Biochemist: The target is a NIPSNAP domain-containing protein from Actinomycetes: MPRTTQLRTYTIREGLLDEWAGKWRDLVVPLRLELGFEIGGAWLDRERSQFIWLISYEGEDTFEEANERYWASPKREALGLDPAEYLVGRDVRVVDPVQ

The starting binder is a nanobody: EVQLVESGGGLVQPGGSLTLSCAASGSDLSGYIRAWYRQAPGKKRELVAGILPSGRTRYMDSVKGRFTISRDNAKNSVYLQMNSLRAEDTAVYYCAAFELGASGSAEDYWGQGTLVTVSS

Modelled complex:
Amino acid sequence: MPRTTQLRTYTIREGLLDEWAGKWRDLVVPLRLELGFEIGGAWLDRERSQFIWLISYEGEDTFEEANERYWASPKREALGLDPAEYLVGRDVRVVDPVQ
Amino acid sequence: EVQLVESGGGLVQPGGSLTLSCAASGSDLSGYIRAWYRQAPGKKRELVAGILPSGRTRYMDSVKGRFTISRDNAKNSVYLQMNSLRAEDTAVYYCAAFELGASGSAEDYWGQGTLVTVSS
């Protein structure tokens, strides 16, 4: 299936931006990589309390199917990381590279 | 080869207590997420409790306050203390170990299960 890249912008509850970023790095990234995703980068916008990152997938199935496996996995469930405790806003866009 | 072996299941009256144990052999799992799942007849397998390498715990809502997960890394074991048992806790309980690593194809392990029956 064609490579899909998402630009994700999360608005994080005041005071929790660094805590979210740490948990994302320590818990989300390893599992995403294990499941065949690639991480194109991650950034903090401290003025807006936003966490911004790029995630890509290319495999035998779609990004959406791979993402469903991520959320359905027993390992993801056992992490105990609930984004609702951190996120107050979320914007997800499919983006294409400049050629 | 890594093996997980559950023990401590059995028949118990409502309001009673049981301790489940899960011993691992074949590799040190101190860096793994350890968890207990259960499956009742005709139901989907569900997470009961999890414990991270850091010691942080998580519980499903219906068992909070009644169940406690703990780990003993020296014994390569994880435990589930189940108190105030109810009929709806009747299920086969499985322990699981999930590797959390940057290497990609991490190894996940499951036990064979131990039956807990809560019957008046």

Where do they meet?

Structural biologist: On a mostly helical patch. All structures and binding effects here are computed, not measured. Numbering is sequential along each chain, with no antibody scheme.

The nanobody's framework residues Tyr37 and Trp110 rest against target Pro74, and its Leu47 against target Glu77. From its CDR3 loop, Phe98 covers target Pro74, Lys75 and Ala78, while Leu100 meets target Pro30 and Leu79. Binder Asp108 forms a salt bridge with target Lys75, but also lies near the target's negative Glu34.

Biochemist: The first trial gives the nanobody aspartate in place of Leu52, leucine in place of Glu99, glycine in place of Ala106 and alanine in place of Glu107. If built, would it be expected to bind better than the start?

Structural biologist: Most likely, and by far. It becomes the incumbent, the design that further edits build on. In CDR3, Leu99 keeps a backbone hydrogen bond to target Lys75, Ala107 adds another, and Leu100 now reaches target Leu27. Gly106 only grazes target Glu34, where alanine rested, and Asp52 in CDR2 gives up leucine's contact with target Leu79. Removing two acids may help the loop settle near target Glu34, but no single edit can be credited.

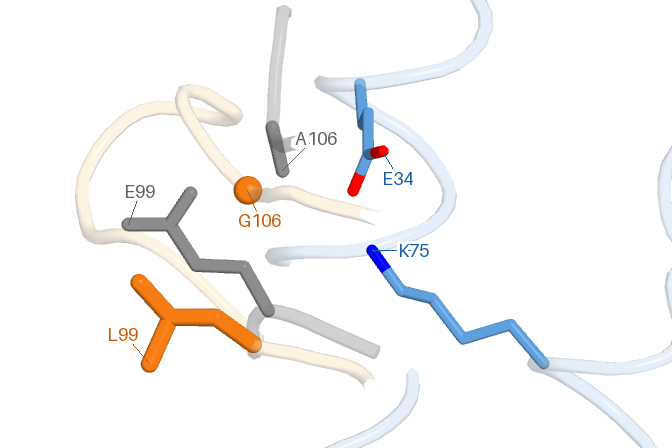
Leucine in place of Glu99 and glycine in place of Ala106 near target Glu34 and Lys75, with old side chains gray, new ones orange and target residues blue. In every panel, a dashed line is a polar contact in that particular model; the text follows the consensus of the predictions, so the two can differ.

Biochemist: Take asparagine in place of Arg58, threonine in place of Ser103, arginine in place of Gly104 and asparagine in place of Ala107. Does modelled binding weaken or strengthen?

Structural biologist: It is predicted to weaken, so the incumbent stays. The nanobody docks differently. Position 58 in CDR2 trades target Gly80 for Val88, positions 103 and 104 leave the area around target Leu33 to brush target Trp71, and Asn107 lacks the bond to target Lys75.

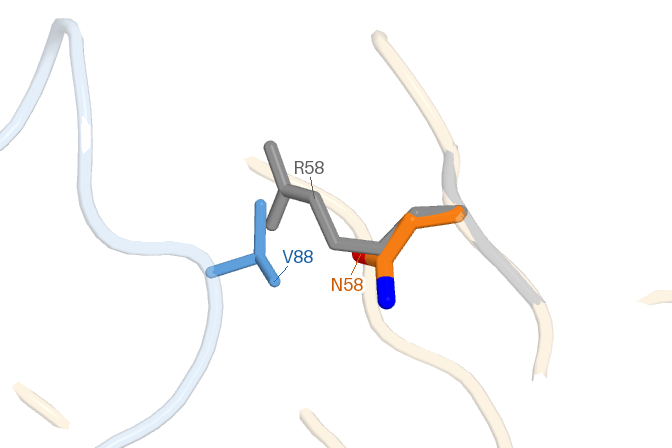
Asparagine in place of Arg58 near target Val88, with the old binder overlaid on the new pose.

Biochemist: Is a variant with glycine in place of Ala102 expected to be a worse binder than the incumbent?

Structural biologist: Yes, far worse in the prediction. Ala102 has no stable target contact, and glycine only skims target Glu34 and Lys75, so contacts don't explain it. Glycine may make CDR3 too flexible.

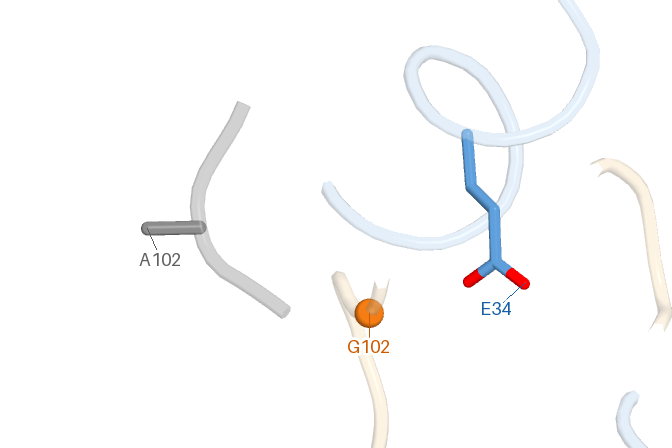
Glycine in place of Ala102 near target Glu34, with the old binder overlaid on the new pose.

Biochemist: Would asparagine in place of Arg58, alone, beat the incumbent?

Structural biologist: Probably not; it would fall far short. Again the pose changes, with asparagine against target Val88 where arginine lay against target Gly80. That suggests the long arginine side chain helps set the nanobody's orientation.

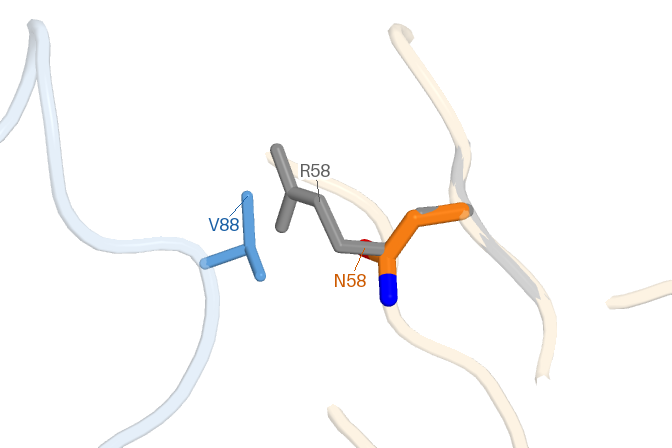
Asparagine in place of Arg58 beside target Val88, with the old binder superimposed on the new pose.

Biochemist: How does computed binding respond to valine in place of Ile33, serine in place of Gly101, aspartate in place of Gly106 and asparagine in place of Asp108?

Structural biologist: It is expected to weaken sharply. No reliable pose emerges, so the new contacts are unknown. Asparagine cannot keep the salt bridge to target Lys75, and Asp106 could repel target Glu34, but neither effect is isolated.

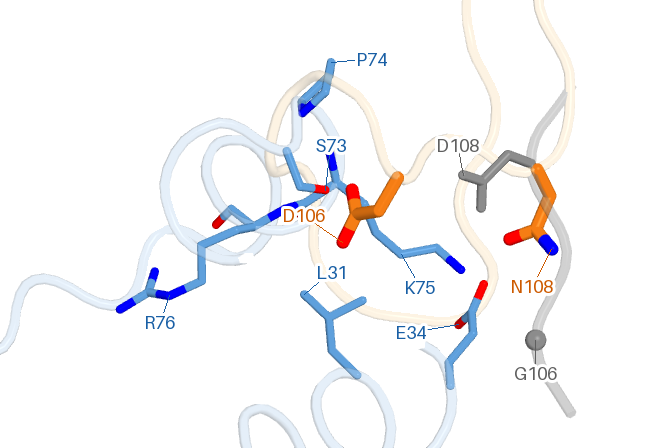
Asparagine in place of Asp108 and aspartate in place of Gly106, laid onto the earlier pose near target Glu34 and Lys75.

Biochemist: Is aspartate in place of Arg56 expected to make a worse binder?

Structural biologist: No, it is predicted to be better, and becomes the incumbent. Arg56 in CDR2 sits near target Lys23, positive beside positive. Aspartate makes no lasting contact, so the gain plausibly comes from relieving that repulsion. Binder Arg58 also gains contact with target Leu79.

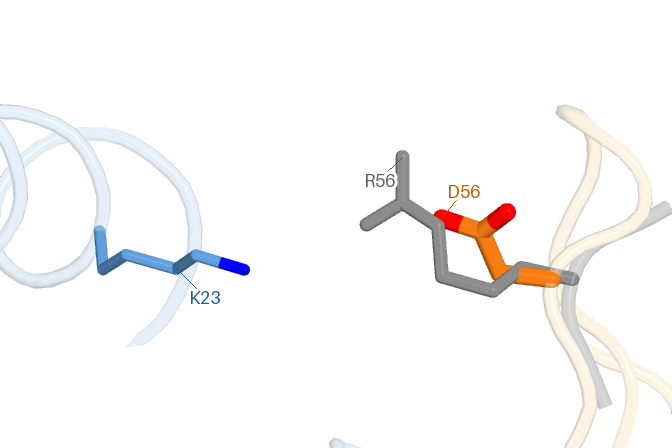
Aspartate in place of Arg56, shown with target Lys23.

Biochemist: Suppose lysine in place of Phe98, aspartate in place of Gly104, asparagine in place of Gly106 and tyrosine in place of Ala107. Would that outdo the new incumbent?

Structural biologist: Probably not; it would trail badly. The complex cannot be placed with confidence. Swapping the ring that covers target Pro74 and Ala78 for a positive charge beside target Lys75 looks costly, though any of these edits could contribute.

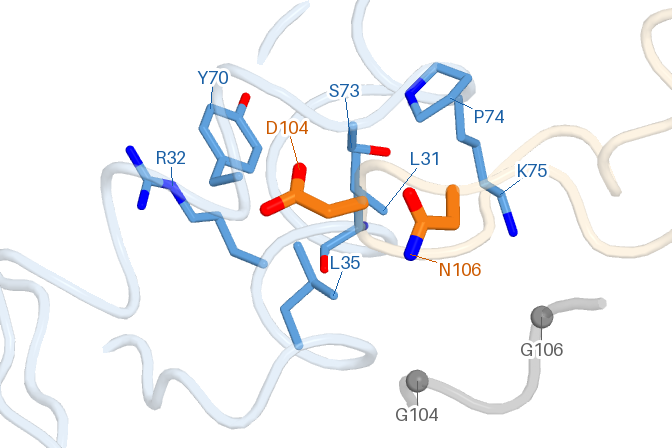
Aspartate in place of Gly104 and asparagine in place of Gly106, laid onto the earlier pose near target Leu31, Leu35 and Lys75.

Biochemist: With Asp56 present, is glycine in place of Ala102 expected to weaken or strengthen binding?

Structural biologist: It greatly weakens predicted binding. Neither residue holds a target contact, yet binder Ala107 loses its backbone bond to target Lys75. That fits a role for alanine in shaping the loop.

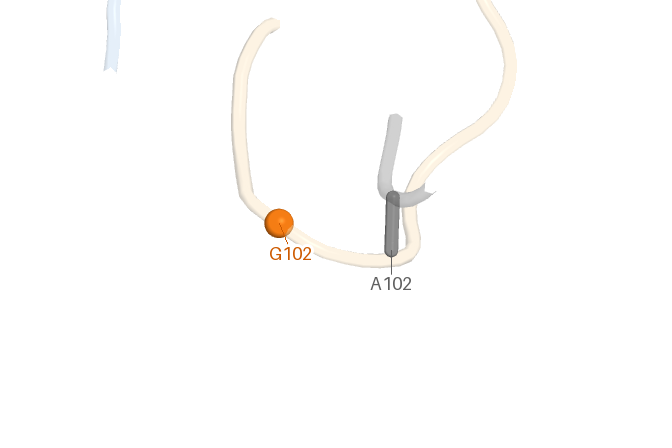
Glycine in place of Ala102, with the old binder overlaid on the new pose and no target residue close enough to draw.

Biochemist: Consider phenylalanine in place of Tyr32, asparagine in place of Arg58, glycine in place of Ala102 and isoleucine in place of Ala107. Is that worse than the incumbent?

Structural biologist: Yes, much worse as modelled. The pose shifts. Arg58 hydrogen-bonds to the backbone of target Ala78 and lies against target Leu79 and Gly80, whereas asparagine keeps only the last contact. Gly102 gains a backbone-to-backbone bond with target Glu34, but binder positions 99 and 107 both lose their bonds to target Lys75. Position 32 in CDR1 has no stable contact either way.

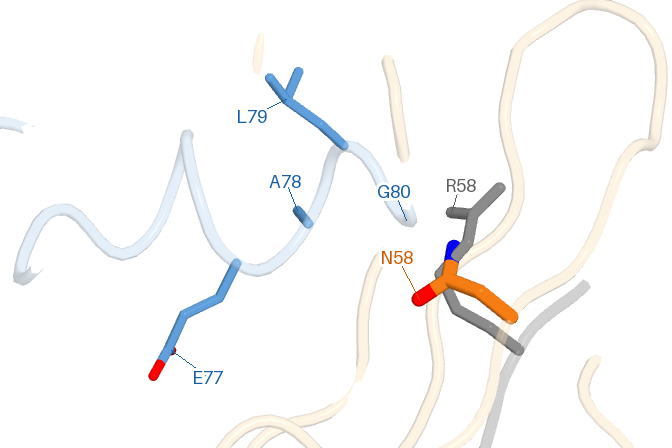
Asparagine in place of Arg58 beside target Glu77, Ala78, Leu79 and Gly80.

Biochemist: If proline in place of Gly101 were built, would it beat the incumbent?

Structural biologist: Probably not; it would be far behind. Gly101 lightly touches target Pro30, and the variant has no dependable pose. Proline restricts the backbone and removes its amide hydrogen, which may distort the loop right beside binder Leu100.

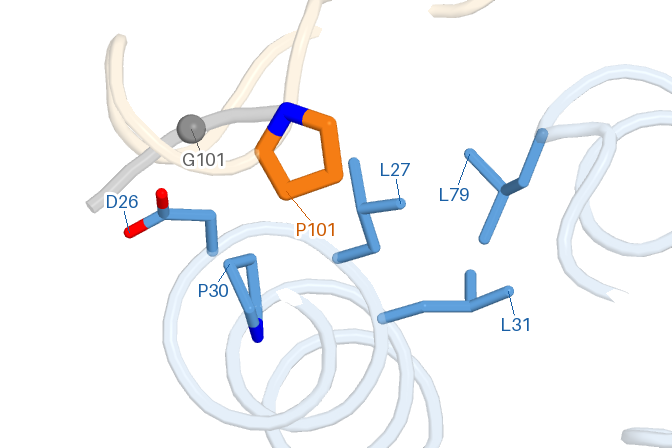
Proline in place of Gly101, laid onto the earlier pose near target Leu27, Pro30 and Leu31.

Biochemist: Does asparagine in place of Gly104 loosen or tighten computed binding?

Structural biologist: It loosens it greatly, by the prediction. Glycine skims target Pro30, Leu33 and Glu34, while asparagine holds no contact. Binder Leu100 also loses target Pro30, and binder Ala107 its bond to target Lys75. A side chain here may stop the loop lying close to the helix.

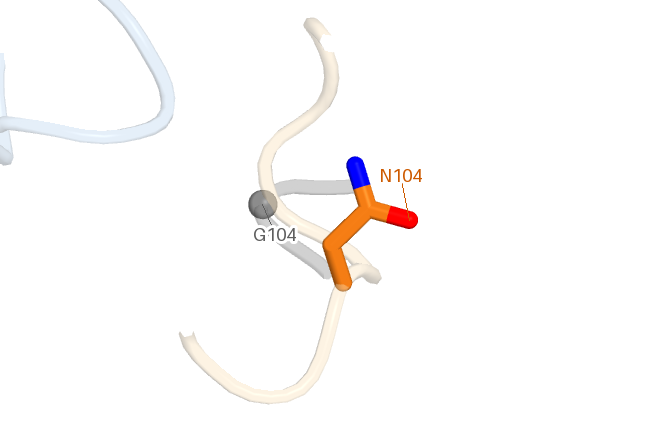
Asparagine in place of Gly104, with the old binder overlaid on the new pose and no target residue within drawing range.

Biochemist: Now glutamate in place of Phe98, phenylalanine in place of Leu100, histidine in place of Gly104 and glutamate in place of Gly106. Is predicted binding worse?

Structural biologist: Yes, it is computed to be far worse, with no trustworthy pose. In the incumbent, Leu100 nestles among target Leu27, Pro30, Lys75 and Leu79. A ring may fit poorly there, and the added acids could repel target Glu34, but the causes can't be separated.

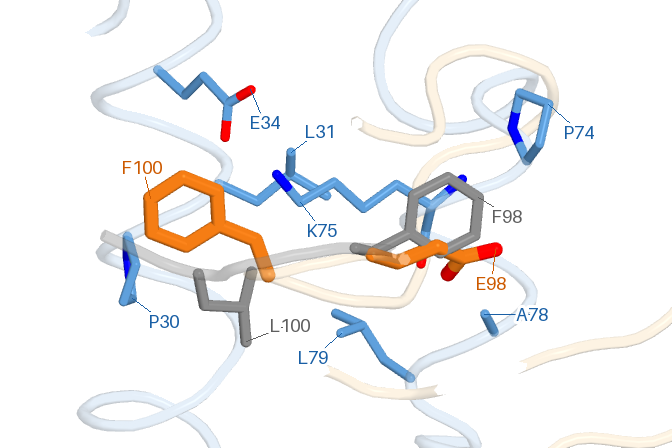
Phenylalanine in place of Leu100 and glutamate in place of Phe98, laid onto the earlier pose near target Pro30, Pro74, Lys75 and Leu79.

Biochemist: Would asparagine in place of Arg58, threonine in place of Gly104, threonine in place of Ser105 and glutamate in place of Ala107 improve on the incumbent?

Structural biologist: Probably not; they are predicted to leave it much weaker. The docking is too uncertain to read contacts from. The variant gives up both Arg58 and Gly104, each costly to replace alone, so it says little about positions 105 and 107.

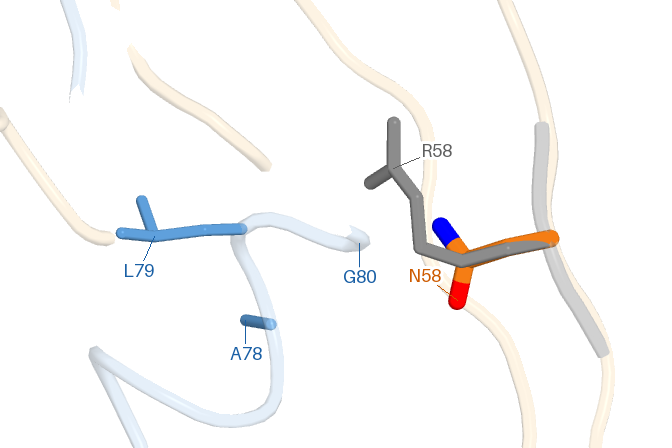
Asparagine in place of Arg58, laid onto the earlier pose near target Ala78, Leu79 and Gly80.

Biochemist: Which way does modelled binding go with glutamine in place of Phe98, arginine in place of Gly104, aspartate in place of Ala107 and glutamate in place of Asp108?

Structural biologist: Steeply down, in the prediction, and no convincing pose appears. Glu108 keeps the charge that pairs with target Lys75, though with a longer reach. Losing the ring at 98 and crowding position 104 are plausible causes, neither singled out here.

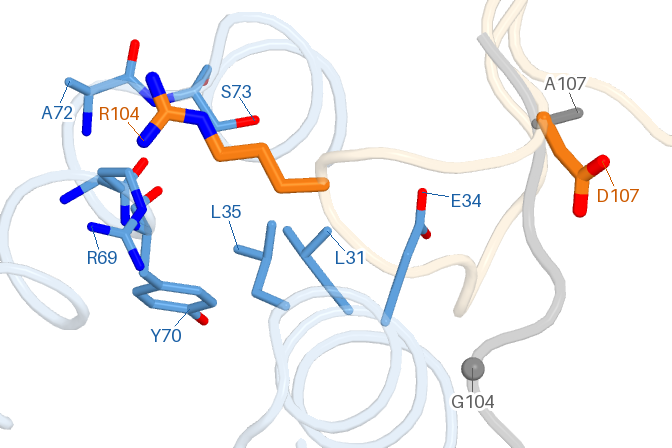
Arginine in place of Gly104 and aspartate in place of Ala107, laid onto the earlier pose near target Glu34, Leu35 and Tyr70.

Biochemist: Is asparagine in place of Arg58, as the only edit, worse than the Asp56 incumbent?

Structural biologist: Yes, it is expected to bind far worse. This time the nanobody finds no assured position. Asparagine is probably too short to reproduce arginine's hydrogen bond to target Ala78 and its packing along target Leu79 and Gly80.

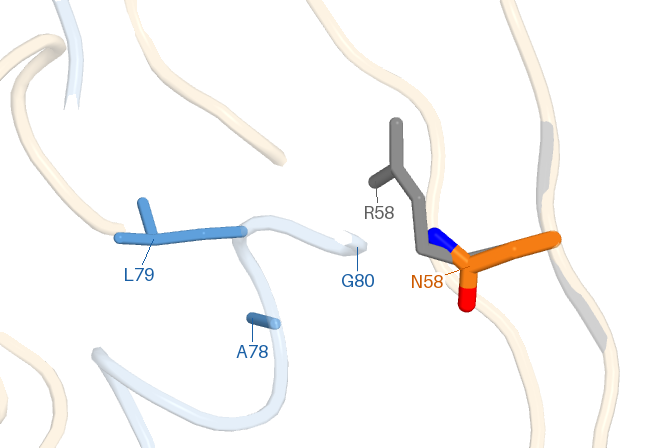
Asparagine in place of Arg58, superimposed on the earlier pose beside target Ala78, Leu79 and Gly80.

Biochemist: Would tyrosine in place of Leu99 come out ahead?

Structural biologist: Probably not; it would lose by a wide margin. The backbone bond from position 99 to target Lys75 survives, and binder Ile33 gains packing against target Leu79. But binder Leu100 loses target Leu27 and Pro30, and binder Ala107 its bond to target Lys75. The bulky ring seems to displace other parts of the loop.

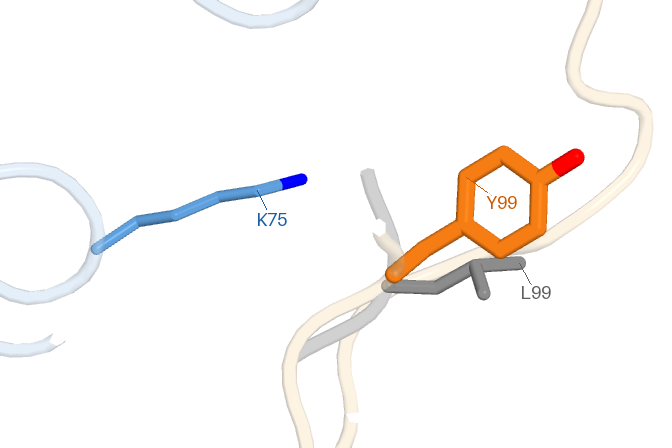
Tyrosine in place of Leu99 beside target Lys75.

Biochemist: Are glycine in place of Phe98, isoleucine in place of Leu100, alanine in place of Gly106 and glutamate in place of Asp108 expected to weaken or strengthen binding?

Structural biologist: They severely weaken modelled binding, leaving no credible pose. Glycine removes the whole side chain covering target Pro74, Lys75 and Ala78, and isoleucine branches closer to the backbone than leucine. Both could spoil the nonpolar fit, though each edit's share is unknown.

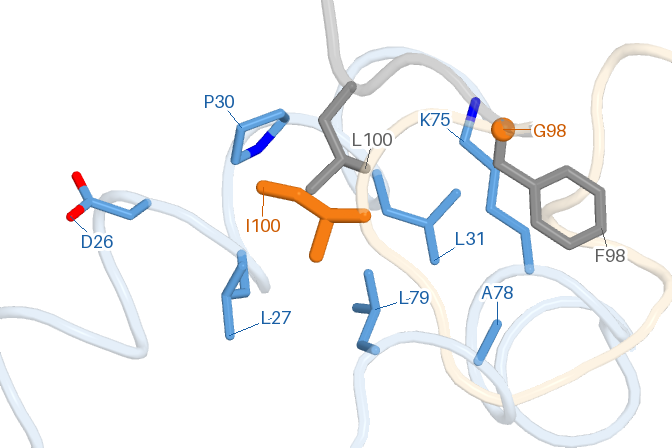
Isoleucine in place of Leu100 and glycine in place of Phe98, laid onto the earlier pose near target Leu27, Pro30, Ala78 and Leu79.

Biochemist: Is tryptophan in place of Phe98 worse than the incumbent?

Structural biologist: Yes, far worse by the prediction, and its placement is unresolved. Being aromatic is apparently not enough: the larger ring may not fit where phenylalanine meets target Pro74, Lys75 and Ala78.

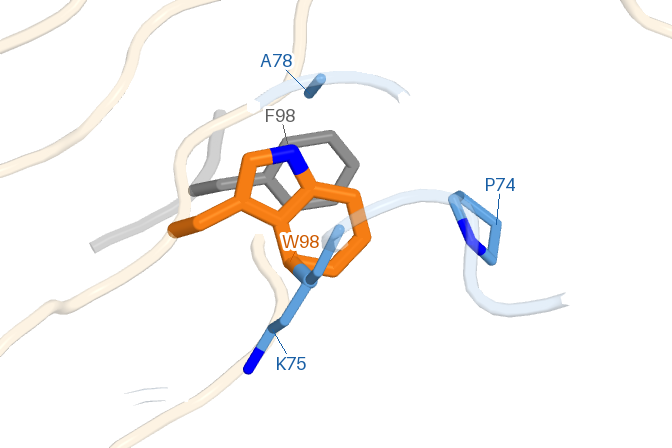
Tryptophan in place of Phe98 with target Pro74, Lys75 and Ala78.

Biochemist: Would tyrosine in place of Gly104 beat the incumbent?

Structural biologist: Probably not; it would fall far short. Tyrosine makes no stable contact where glycine skims the helix. As with asparagine, binder Leu100 loses target Pro30 and binder Ala107 its bond to target Lys75. The same losses from such different side chains suggest that glycine's small size or backbone freedom matters.

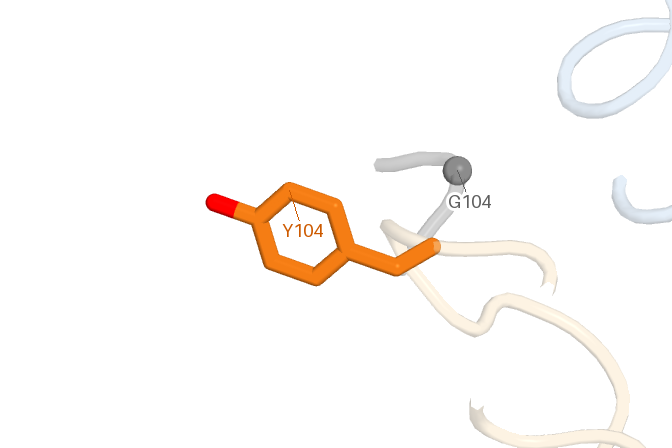
Tyrosine in place of Gly104, with the old binder overlaid on the new pose and no target residue near enough to show.

Biochemist: Which design ranks highest overall?

Structural biologist: The one with Asp52, Asp56, Leu99, Gly106 and Ala107: EVQLVESGGGLVQPGGSLTLSCAASGSDLSGYIRAWYRQAPGKKRELVAGIDPSGDTRYMDSVKGRFTISRDNAKNSVYLQMNSLRAEDTAVYYCAAFLLGASGSGADYWGQGTLVTVSS

It is predicted to bind far better than the start, with moderate confidence in its interface.

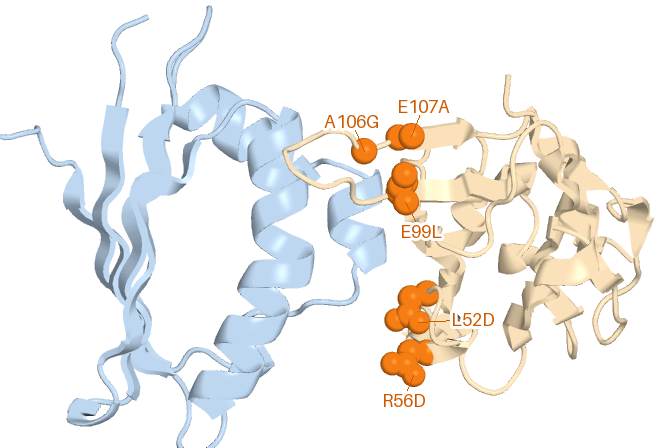
The whole final complex, target pale blue and binder pale orange, with side chains that differ from the start as orange spheres.

Biochemist: What does this target want from a binder?

Structural biologist: The predictions favor closely fitted nonpolar side chains: binder Phe98 over target Pro74 and Ala78, and binder Leu100 among target Leu27, Pro30 and Leu79, supported by framework Tyr37, Leu47 and Trp110. Target Lys75 is the polar anchor, held by the binder's backbone at 99 and 107 and by its Asp108. In CDR2, they favor arginine at 58, along target Ala78 to Gly80, but aspartate over arginine at 56, near target Lys23.

They also favor keeping the residues that appear to shape CDR3: glycine at 101 and 104, and alanine at 102. They argue against larger rings at 98 or 99, asparagine at 58, proline at 101, glycine at 102 and added side chains at 104. Even a loop residue with little target contact can matter greatly to predicted binding.